Designing a minibinder against a Rhodobacterales glycosyl transferase family 28 domain protein

The target is a glycosyl transferase family 28 C-terminal domain-containing protein from Rhodobacterales. The sequence used here may be just one domain of it.

Target sequence: MLAVRGCVETAPEIAISEPDPELNFVRGYRNAADECQLVGETAFTVDFLDYAADLVACPTGSEAMASLMAETGALVITQTNSFSLFSIPYR

The starting binder, a helical 92-residue miniprotein: PSFEDIRALKGLSRAEKIETLIRFLREILAEGVEIVPSSSEARKVIGPAMMMLQRDPSMREAAMRINEALLAGDYERVVELQIEALERLRAQ

The predicted pose of the binder on its target:
């Protein structure tokens, strides 16, 4: 059972950054390990939500942010202290 | 004057949203853009403005310039460019 010391299948504990206080993270956006997070409704985000788009927050300057921008063509719509937000249409 | 009324954008027509956003952006310039990093209300004006601009193909280049200014933290330029772009969009 236990080749534990070999780190054979260490599930990485993904160090997802804590959200800024005005953000509510739902889950990793592209997959569970994505540092870019799907964002839910708060008093701050209510006016950014679009029923035809996902609101996504990436740590500002992260590789996750760069890859999201490259994959989607999305541009930053606003920022919090540590995150940049994107509105990504479902299609 | 307060841009805490930003929550009133819900339910407005596109044209009414454009007018309201221009007014709020001008209030940010009048108050001083140095408030933007510490004011969630000011950032709530920038977000919907950017969403409207980046979804219009005619505003793509303006949206890219605004994106560059946002990433540089140059909020005076962000607000000025958003007003300019929204005024062009209004004129369509």
């Amino acid at each position: 059972m236990l080749a534990v010391r070999g780190c054979v299948e260490t599930a990485p504990e993904i160090a997802i950054s804590e959200p800024d206080p005005e953000l509510n993270f739902v889950r990793g956006y592209r997959n569970a390990a994505d540092e870019c997070q799907l964002v839910g409704e708060t008093a701050f985000t209510v006016d950014f939500l679009d029923y035809a788009a996902d609101l996504v927050a990436c740590p500002t300057g992260s590789e996750a942010m760069a890859s999201l921008m490259a994959e989607t063509g999305a541009l930053v719509i606003t920022q919090t202290n540590s995150f940049s937000l994107f509105s990504i249409p479902y299609r | 004057p307060s841009f805490e009324d930003i929550r009133a954008l819900k339910g407005l027509s596109r044209a009414e949203k454009i007018e309201t956003l221009i007014r709020f952006l001008r209030e940010i310039l009048a108050e001083g853009v140095e408030i933007v990093p510490s004011s969630s209300e000011a950032r709530k004006v920038i977000g919907p403005a950017m969403m409207m601009l980046q979804r219009d193909p005619s505003m793509r280049e303006a949206a890219m310039r605004i994106n560059e200014a946002l990433l540089a933290g140059d909020y005076e330029r962000v607000v000025e460019l958003q007003i300019e772009a929204l005024e062009r969009l209004r004129a369509q």

The site combines the target's Leu75 to Thr80 stretch, which includes a short strand, with an aromatic patch formed by Phe44 and Phe48. The target's Glu22, Asp47 and Asp50 add negative charge. The binder meets this surface mainly through helices 4 and 5.

Each step makes one or two changes to the incumbent, the best binder so far. All structures and outcomes here come from computed predictions of the complex, with nothing measured.

1. If I6H/N67L were made, would binding to the target suffer? Prediction: Yes, severely. In the starting binder, Ile6 on helix 1 grazes the target's Asp47, while Asn67 on helix 5 rests on the target's Leu75 and hydrogen-bonds to the backbone of Val76. The variant cannot be placed reliably on the target, so there are no new contacts to show which change does the damage.

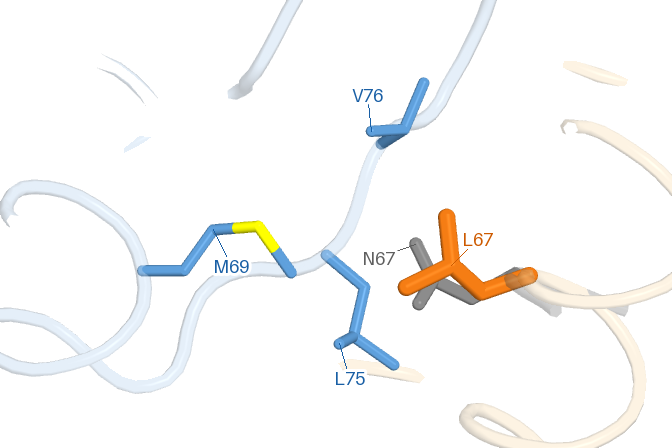
N67L beside the target's Met69, Leu75 and Val76, with the old side chain in gray, the new one in orange and target residues in blue. In every panel, a dashed line is a polar contact in that particular model; the text goes by what most predictions agree on, which may be fewer bonds.

2. Does L70M weaken or strengthen the binder's association with the target? Prediction: It strengthens it. Leu70, on binder helix 5, reaches only the target's Val76, whereas the longer, more flexible methionine also lies along Ile77, Thr78 and Gln79. Next door, the binder's Leu71 picks up the target's Met65 and Met69. This broader packing probably explains the gain, and L70M is carried forward.

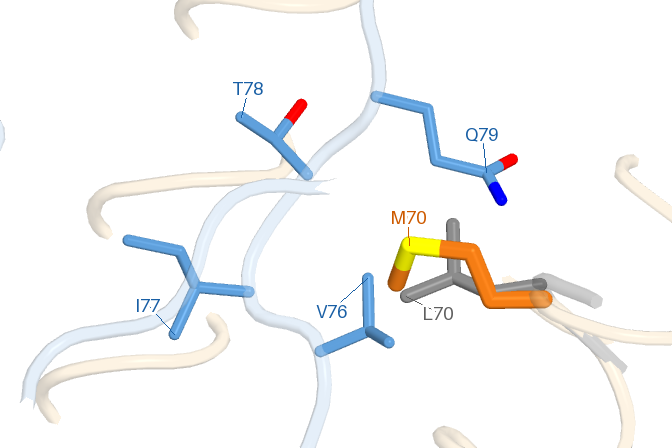
L70M with the target's Val76, Ile77, Thr78 and Gln79.

3. In what direction, if any, would R55Q move binding? Prediction: Downward. Arg55, on binder helix 4, forms a salt bridge with the target's Asp50 and a hydrogen bond to its Ser87. Glutamine, shorter and neutral, makes neither and only brushes Asp50. Losing the charge pair is the likely cost, and Arg55 stays.

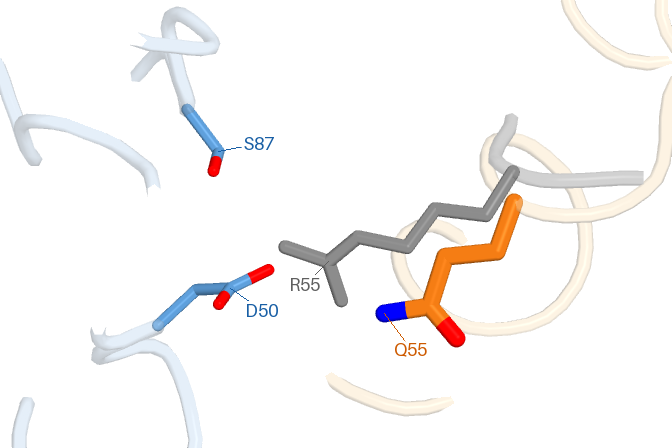
R55Q with the target's Asp50 and Ser87.

4. What happens to binding in the A63F variant? Prediction: It likely drops sharply. The binder's Ala63, on helix 5, hardly reaches the target's Leu75, and phenylalanine presses against both Leu75 and Ile77. However, binder helix 4 loses Ser40's contact with the target's Phe44, along with hydrogen bonds to the target's Thr78 and Ala43. The ring may act as a wedge that shifts the binder, so Ala63 stays.

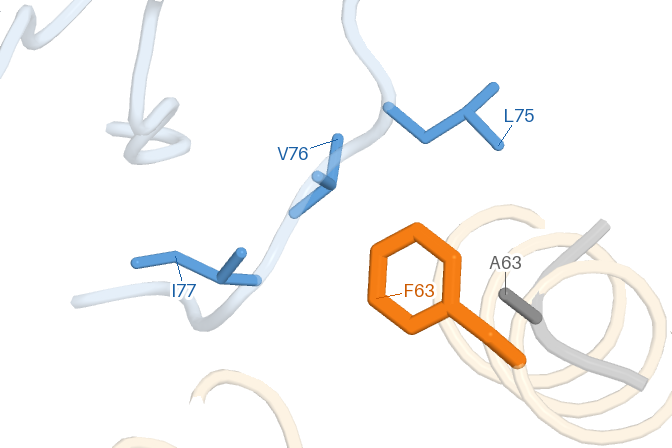
A63F with the target's Leu75, Val76 and Ile77.

5. Does Q54M/M64D weaken binding? Prediction: Yes, it does. On binder helix 4, Met54 settles against the target's Leu75 and Ile77, which glutamine only skims. On helix 5, Asp64 grazes Leu75 as methionine did, but brings a charge near that greasy side chain. The binder's Lys44 also leaves the target's Phe48, and Arg55 loses its bond to the target's Ser87. Either change could be responsible, and neither is kept.

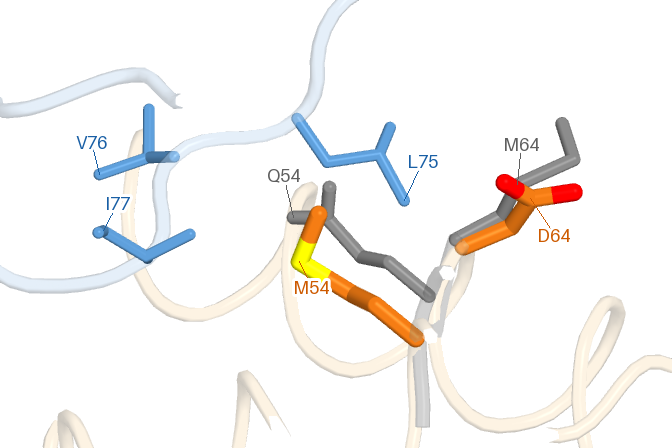
Q54M/M64D with the target's Leu75, Val76 and Ile77.

6. Would R60M/L71S be preferred over the incumbent for engaging the target? Prediction: No, the incumbent binds better. Both changes sit on binder helix 5. Met60 gives up arginine's hydrogen bond to the target's Gly73 backbone and most of its contact with Leu75. Small, polar Ser71 abandons leucine's packing against the target's Met65, Met69 and Val76. New contacts to Val76 from other binder residues apparently cannot compensate, and the pair is dropped.

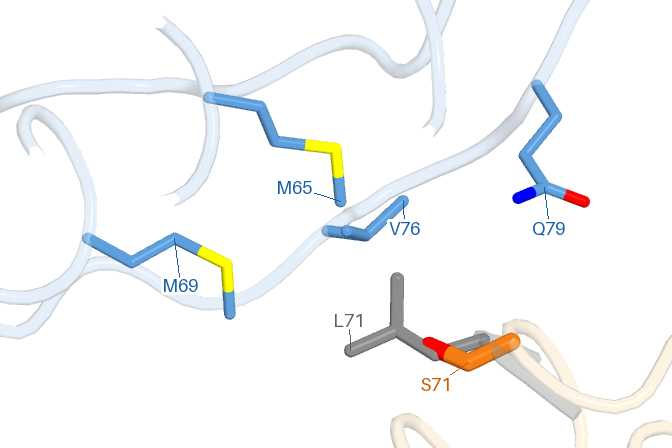
L71S with the target's Met65, Met69 and Val76.

7. If S40R/R43K were made, would binding suffer? Prediction: No, it would improve. On binder helix 4, Arg40 leans on the target's Phe44 as serine did. Lys43 keeps the target's Phe44 and the bond to its Gln79 backbone, but loses the Glu22 salt bridge and the contacts with Thr78 and Thr80. Elsewhere, the binder's Lys44 and Met64 gain packing against the target's Asp47 and Leu75, respectively. These mixed contacts do not clearly explain the gain. Both changes join the incumbent.

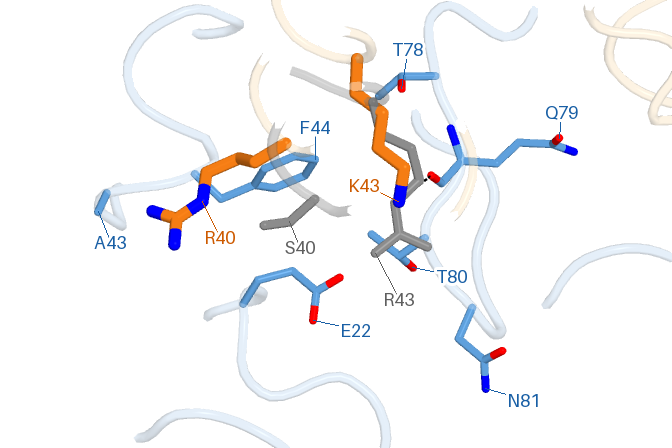
S40R/R43K with target residues including Glu22, Phe44, Thr78, Gln79 and Thr80.

8. Does R7K weaken or strengthen the association? Prediction: It weakens it. Neither arginine nor lysine at this helix 1 position holds a lasting contact with the target. The effect may be indirect, since the binder's Lys44 and Met64 lose the packing they just gained, although Lys43 now lies against the target's Gln79. Arg7 stays.

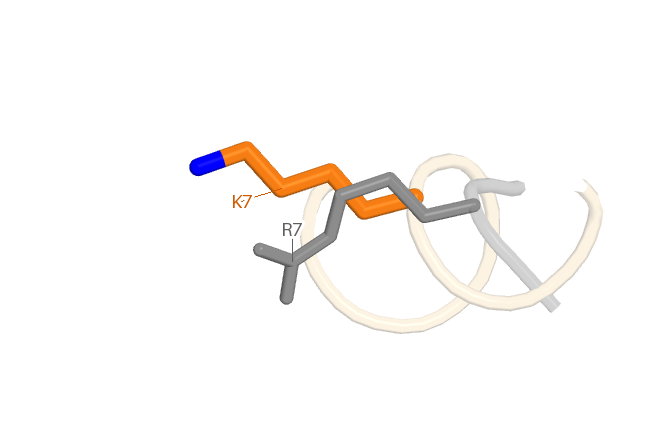
R7K, with no target residue near enough to draw.

9. In what direction, if any, would F24W/P48L move binding? Prediction: Upward. Binder position 24, on helix 2, makes no stable target contact with either ring. On helix 4, Leu48 keeps proline's contact with the target's Phe48 and adds Asp47, and leucine generally suits a helix better. That makes P48L a plausible contributor, but it is not tested alone. Both changes are carried forward, even though the binder's Arg55 loses its bond to the target's Ser87.

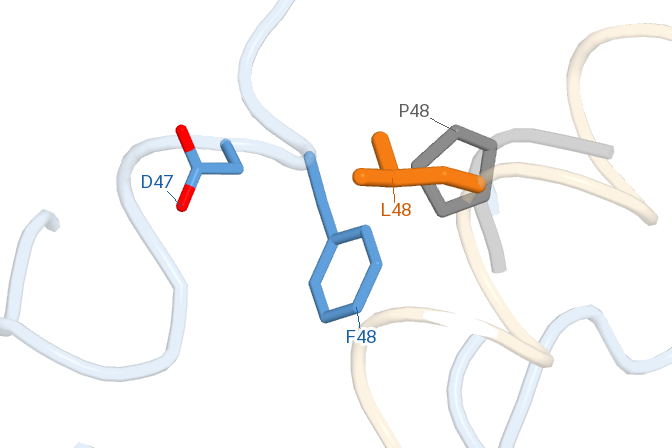
P48L with the target's Asp47 and Phe48.

10. What happens to binding with K10Y/M50F? Prediction: It likely goes down. Tyr10, on binder helix 1, hydrogen-bonds to the target's Asp47, which lysine scarcely reaches. Phe50, on helix 4, adds the target's Val76 to methionine's contacts with Leu75 and Ile77, and the binder's Lys43 gains a salt bridge to the target's Glu22. These added contacts do not account for the decline, and the incumbent stands.

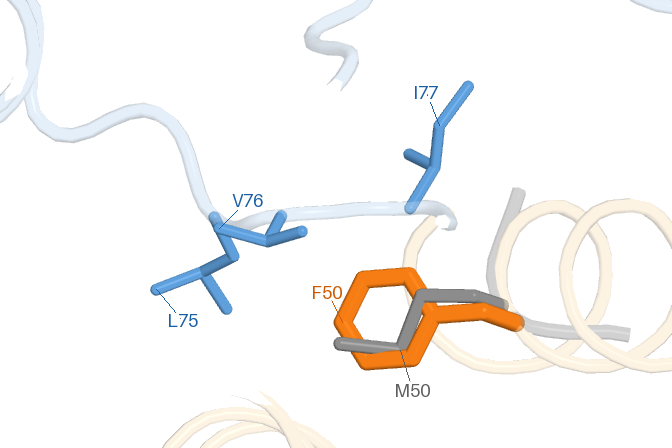
M50F with the target's Leu75, Val76 and Ile77.

11. Does Q54Y weaken binding? Prediction: Yes, it does. The binder's Gln54 sits lightly beside the target's Leu75, Ile77 and Ser87. Tyrosine lies against Ser87 and hydrogen-bonds to its backbone, which looks helpful and leaves the result unexplained. Gln54 stays.

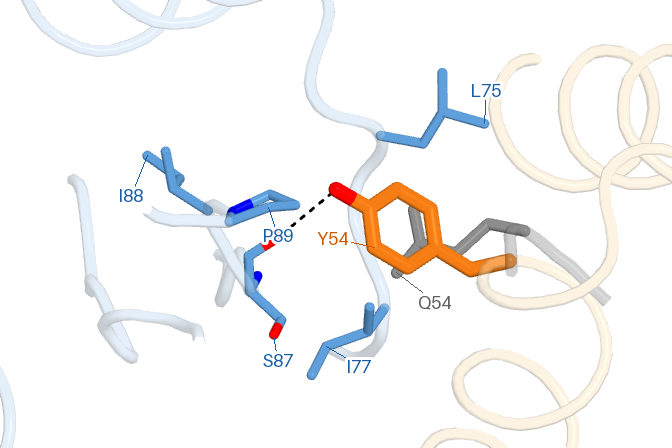
Q54Y with the target's Leu75, Ile77, Ser87, Ile88 and Pro89.

12. Would K43T be preferred over the incumbent? Prediction: No, the incumbent binds better. In the current model, the binder's Lys43 touches the target's Phe44 and makes a backbone hydrogen bond to its Thr78. Threonine preserves both, but the binder's Leu71 loses the target's Met65. A beta-branched residue may sit less comfortably in helix 4 and nudge the interface. Lys43 is retained.

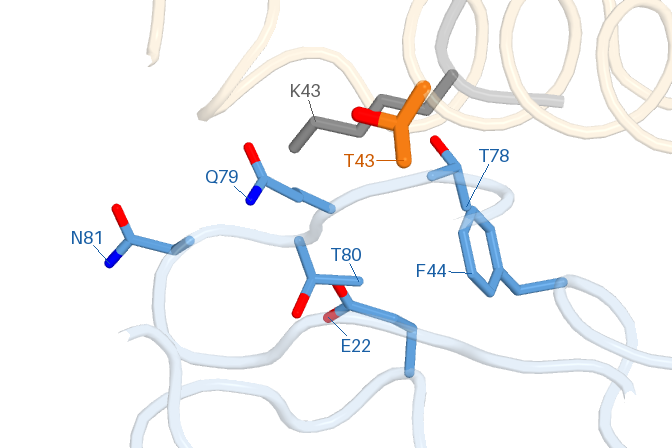
K43T with target residues including Glu22, Phe44 and Thr78.

13. If Q54W were made, would binding suffer? Prediction: Yes, it would. Of glutamine's light contacts, tryptophan keeps only the one with the target's Ser87, and the binder's Leu71 comes away from the target's Met65 and Met69. Methionine, tyrosine and tryptophan at position 54 have now all appeared in poorer designs, hinting that greasier or bulkier residues fit badly here. Gln54 stays.

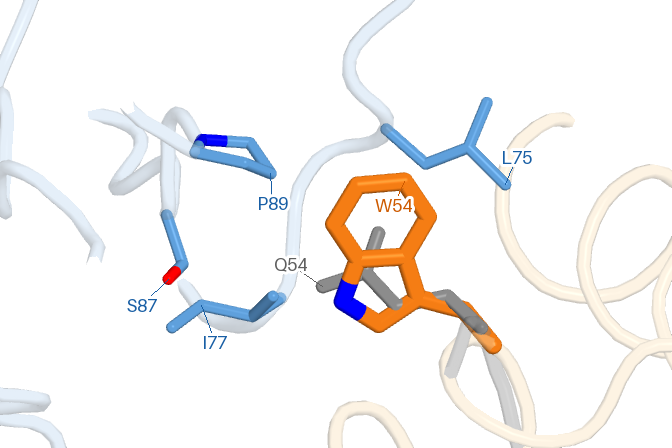
Q54W with the target's Leu75, Ile77, Ser87 and Pro89.

14. Does R40I/M70R weaken or strengthen the association? Prediction: It weakens it. The binder's Ile40 still meets the target's Phe44, but Arg70 holds only the target's Val76, giving up Thr78 and Gln79. The binder's Leu71 loses the target's Met65 and Val76, and Tyr75 on binder helix 6 loses its hydrogen bond to Gln79. Given step 2, removing Met70 is the likelier cause, though the pair cannot be separated. Neither change is kept.

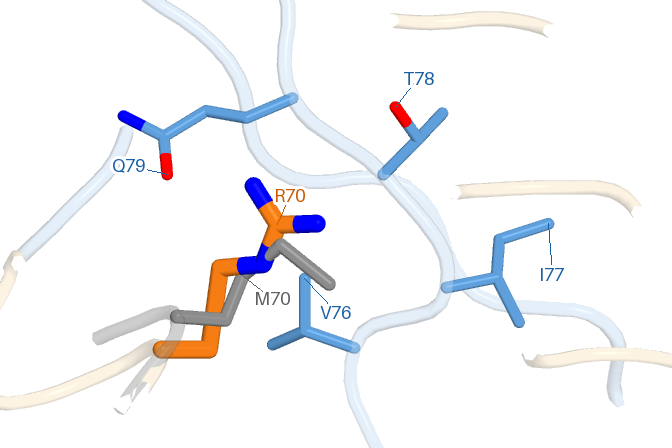
M70R with the target's Val76, Ile77, Thr78 and Gln79.

15. In what direction, if any, would R7V/R40D move binding? Prediction: Neither way; it stays about the same. The binder's Val7 loses arginine's faint contact with the target's Asp47. Its Asp40 still rests on the target's Phe44, despite sitting near the like-charged Glu22. Position 40 seems not to need a positive charge, unless the two changes offset each other. The incumbent remains.

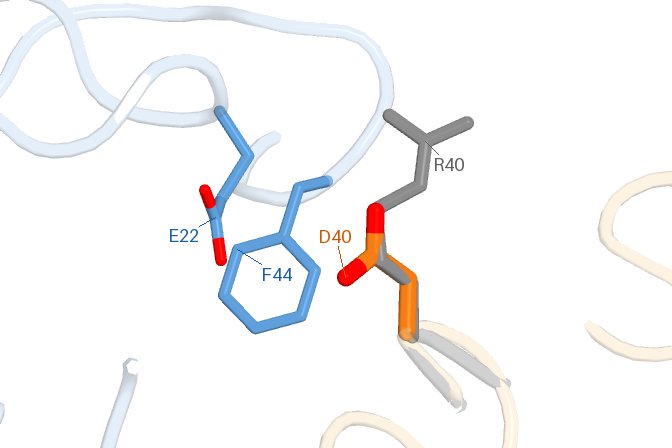
R40D with the target's Glu22 and Phe44.

16. What happens to binding in the L71M variant? Prediction: It likely stays put. The binder's Met71 keeps leucine's contacts with the target's Met65 and Met69 while letting go of Val76. Either hydrophobic side chain appears able to cover the two methionines, and Leu71 stays.

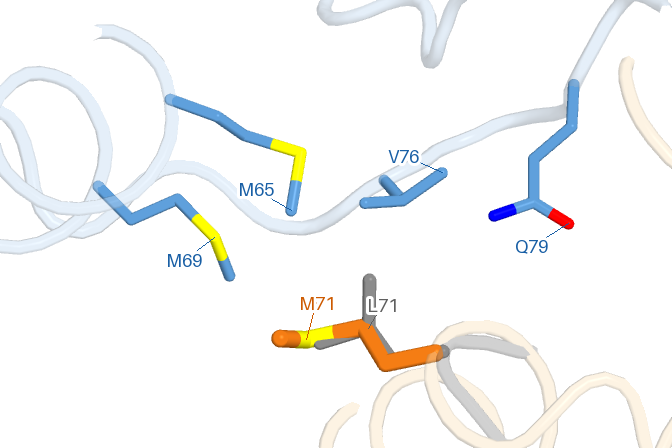
L71M with the target's Met65, Met69 and Val76.

17. Does N67L alone weaken binding? Prediction: Yes, it does. Leucine nestles against the target's Leu75 and Val76, but its side chain cannot replace asparagine's hydrogen bond to the Val76 backbone. The binder's Gln54 gains backbone bonds nearby, yet Met50 loses the target's Leu75, and Leu71 loses both target methionines. Asn67 probably helps position helix 5, which may also partly explain step 1. The change is dropped.

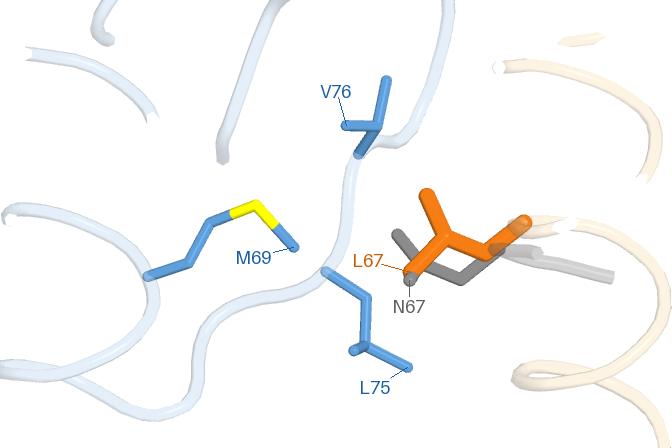
N67L with the target's Met69, Leu75 and Val76.

The best design is the one from step 9, carrying F24W/S40R/R43K/P48L/L70M. It is predicted to bind far better than the start, and its interface is modelled with confidence.

Final sequence: PSFEDIRALKGLSRAEKIETLIRWLREILAEGVEIVPSSREAKKVIGLAMMMLQRDPSMREAAMRINEAMLAGDYERVVELQIEALERLRAQ

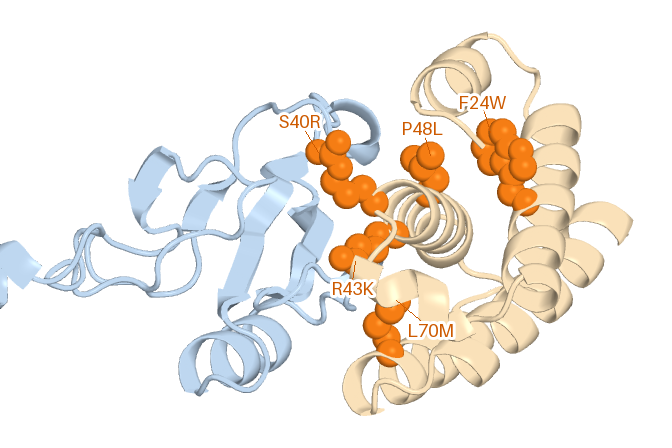
The final complex, with the target in pale blue, the binder in pale orange and the side chains that differ from the start as orange spheres.

So what does this target want? Along its strand, the predictions favor hydrophobic packing held in place by hydrogen bonds. The binder's Met70, the only gain traced to a single change, spans the target's Val76, Thr78 and Gln79. Leucine or methionine at binder position 71 covers the target's Met65 and Met69, and Met50 covers the target's Leu75 and Ile77. The binder's Asn67 and Tyr75 supply the hydrogen bonds, to the target's Val76 backbone and Gln79.

Around the aromatic and acidic patch, the predictions favor designs with the binder's Leu48 and Met51 against the target's Phe48, and with positive Lys44 and Arg55 paired to the target's Asp47 and Asp50. Beside the target's Phe44, lysine fares better than threonine at binder position 43, while position 40 looks more tolerant. Leu48 arrives together with Trp24, and Lys43 with Arg40, so each pair shares its credit.

The predictions disfavor aromatic rings at binder positions 54 and 63, glutamine in place of Arg55, and leucine in place of Asn67. A small polar residue at 71, a charge at 70 and a ring at 50 also look risky, though each is tried only in a pair. Several poorer designs gain contacts at the changed residue while losing others, so each change is best judged across the whole interface.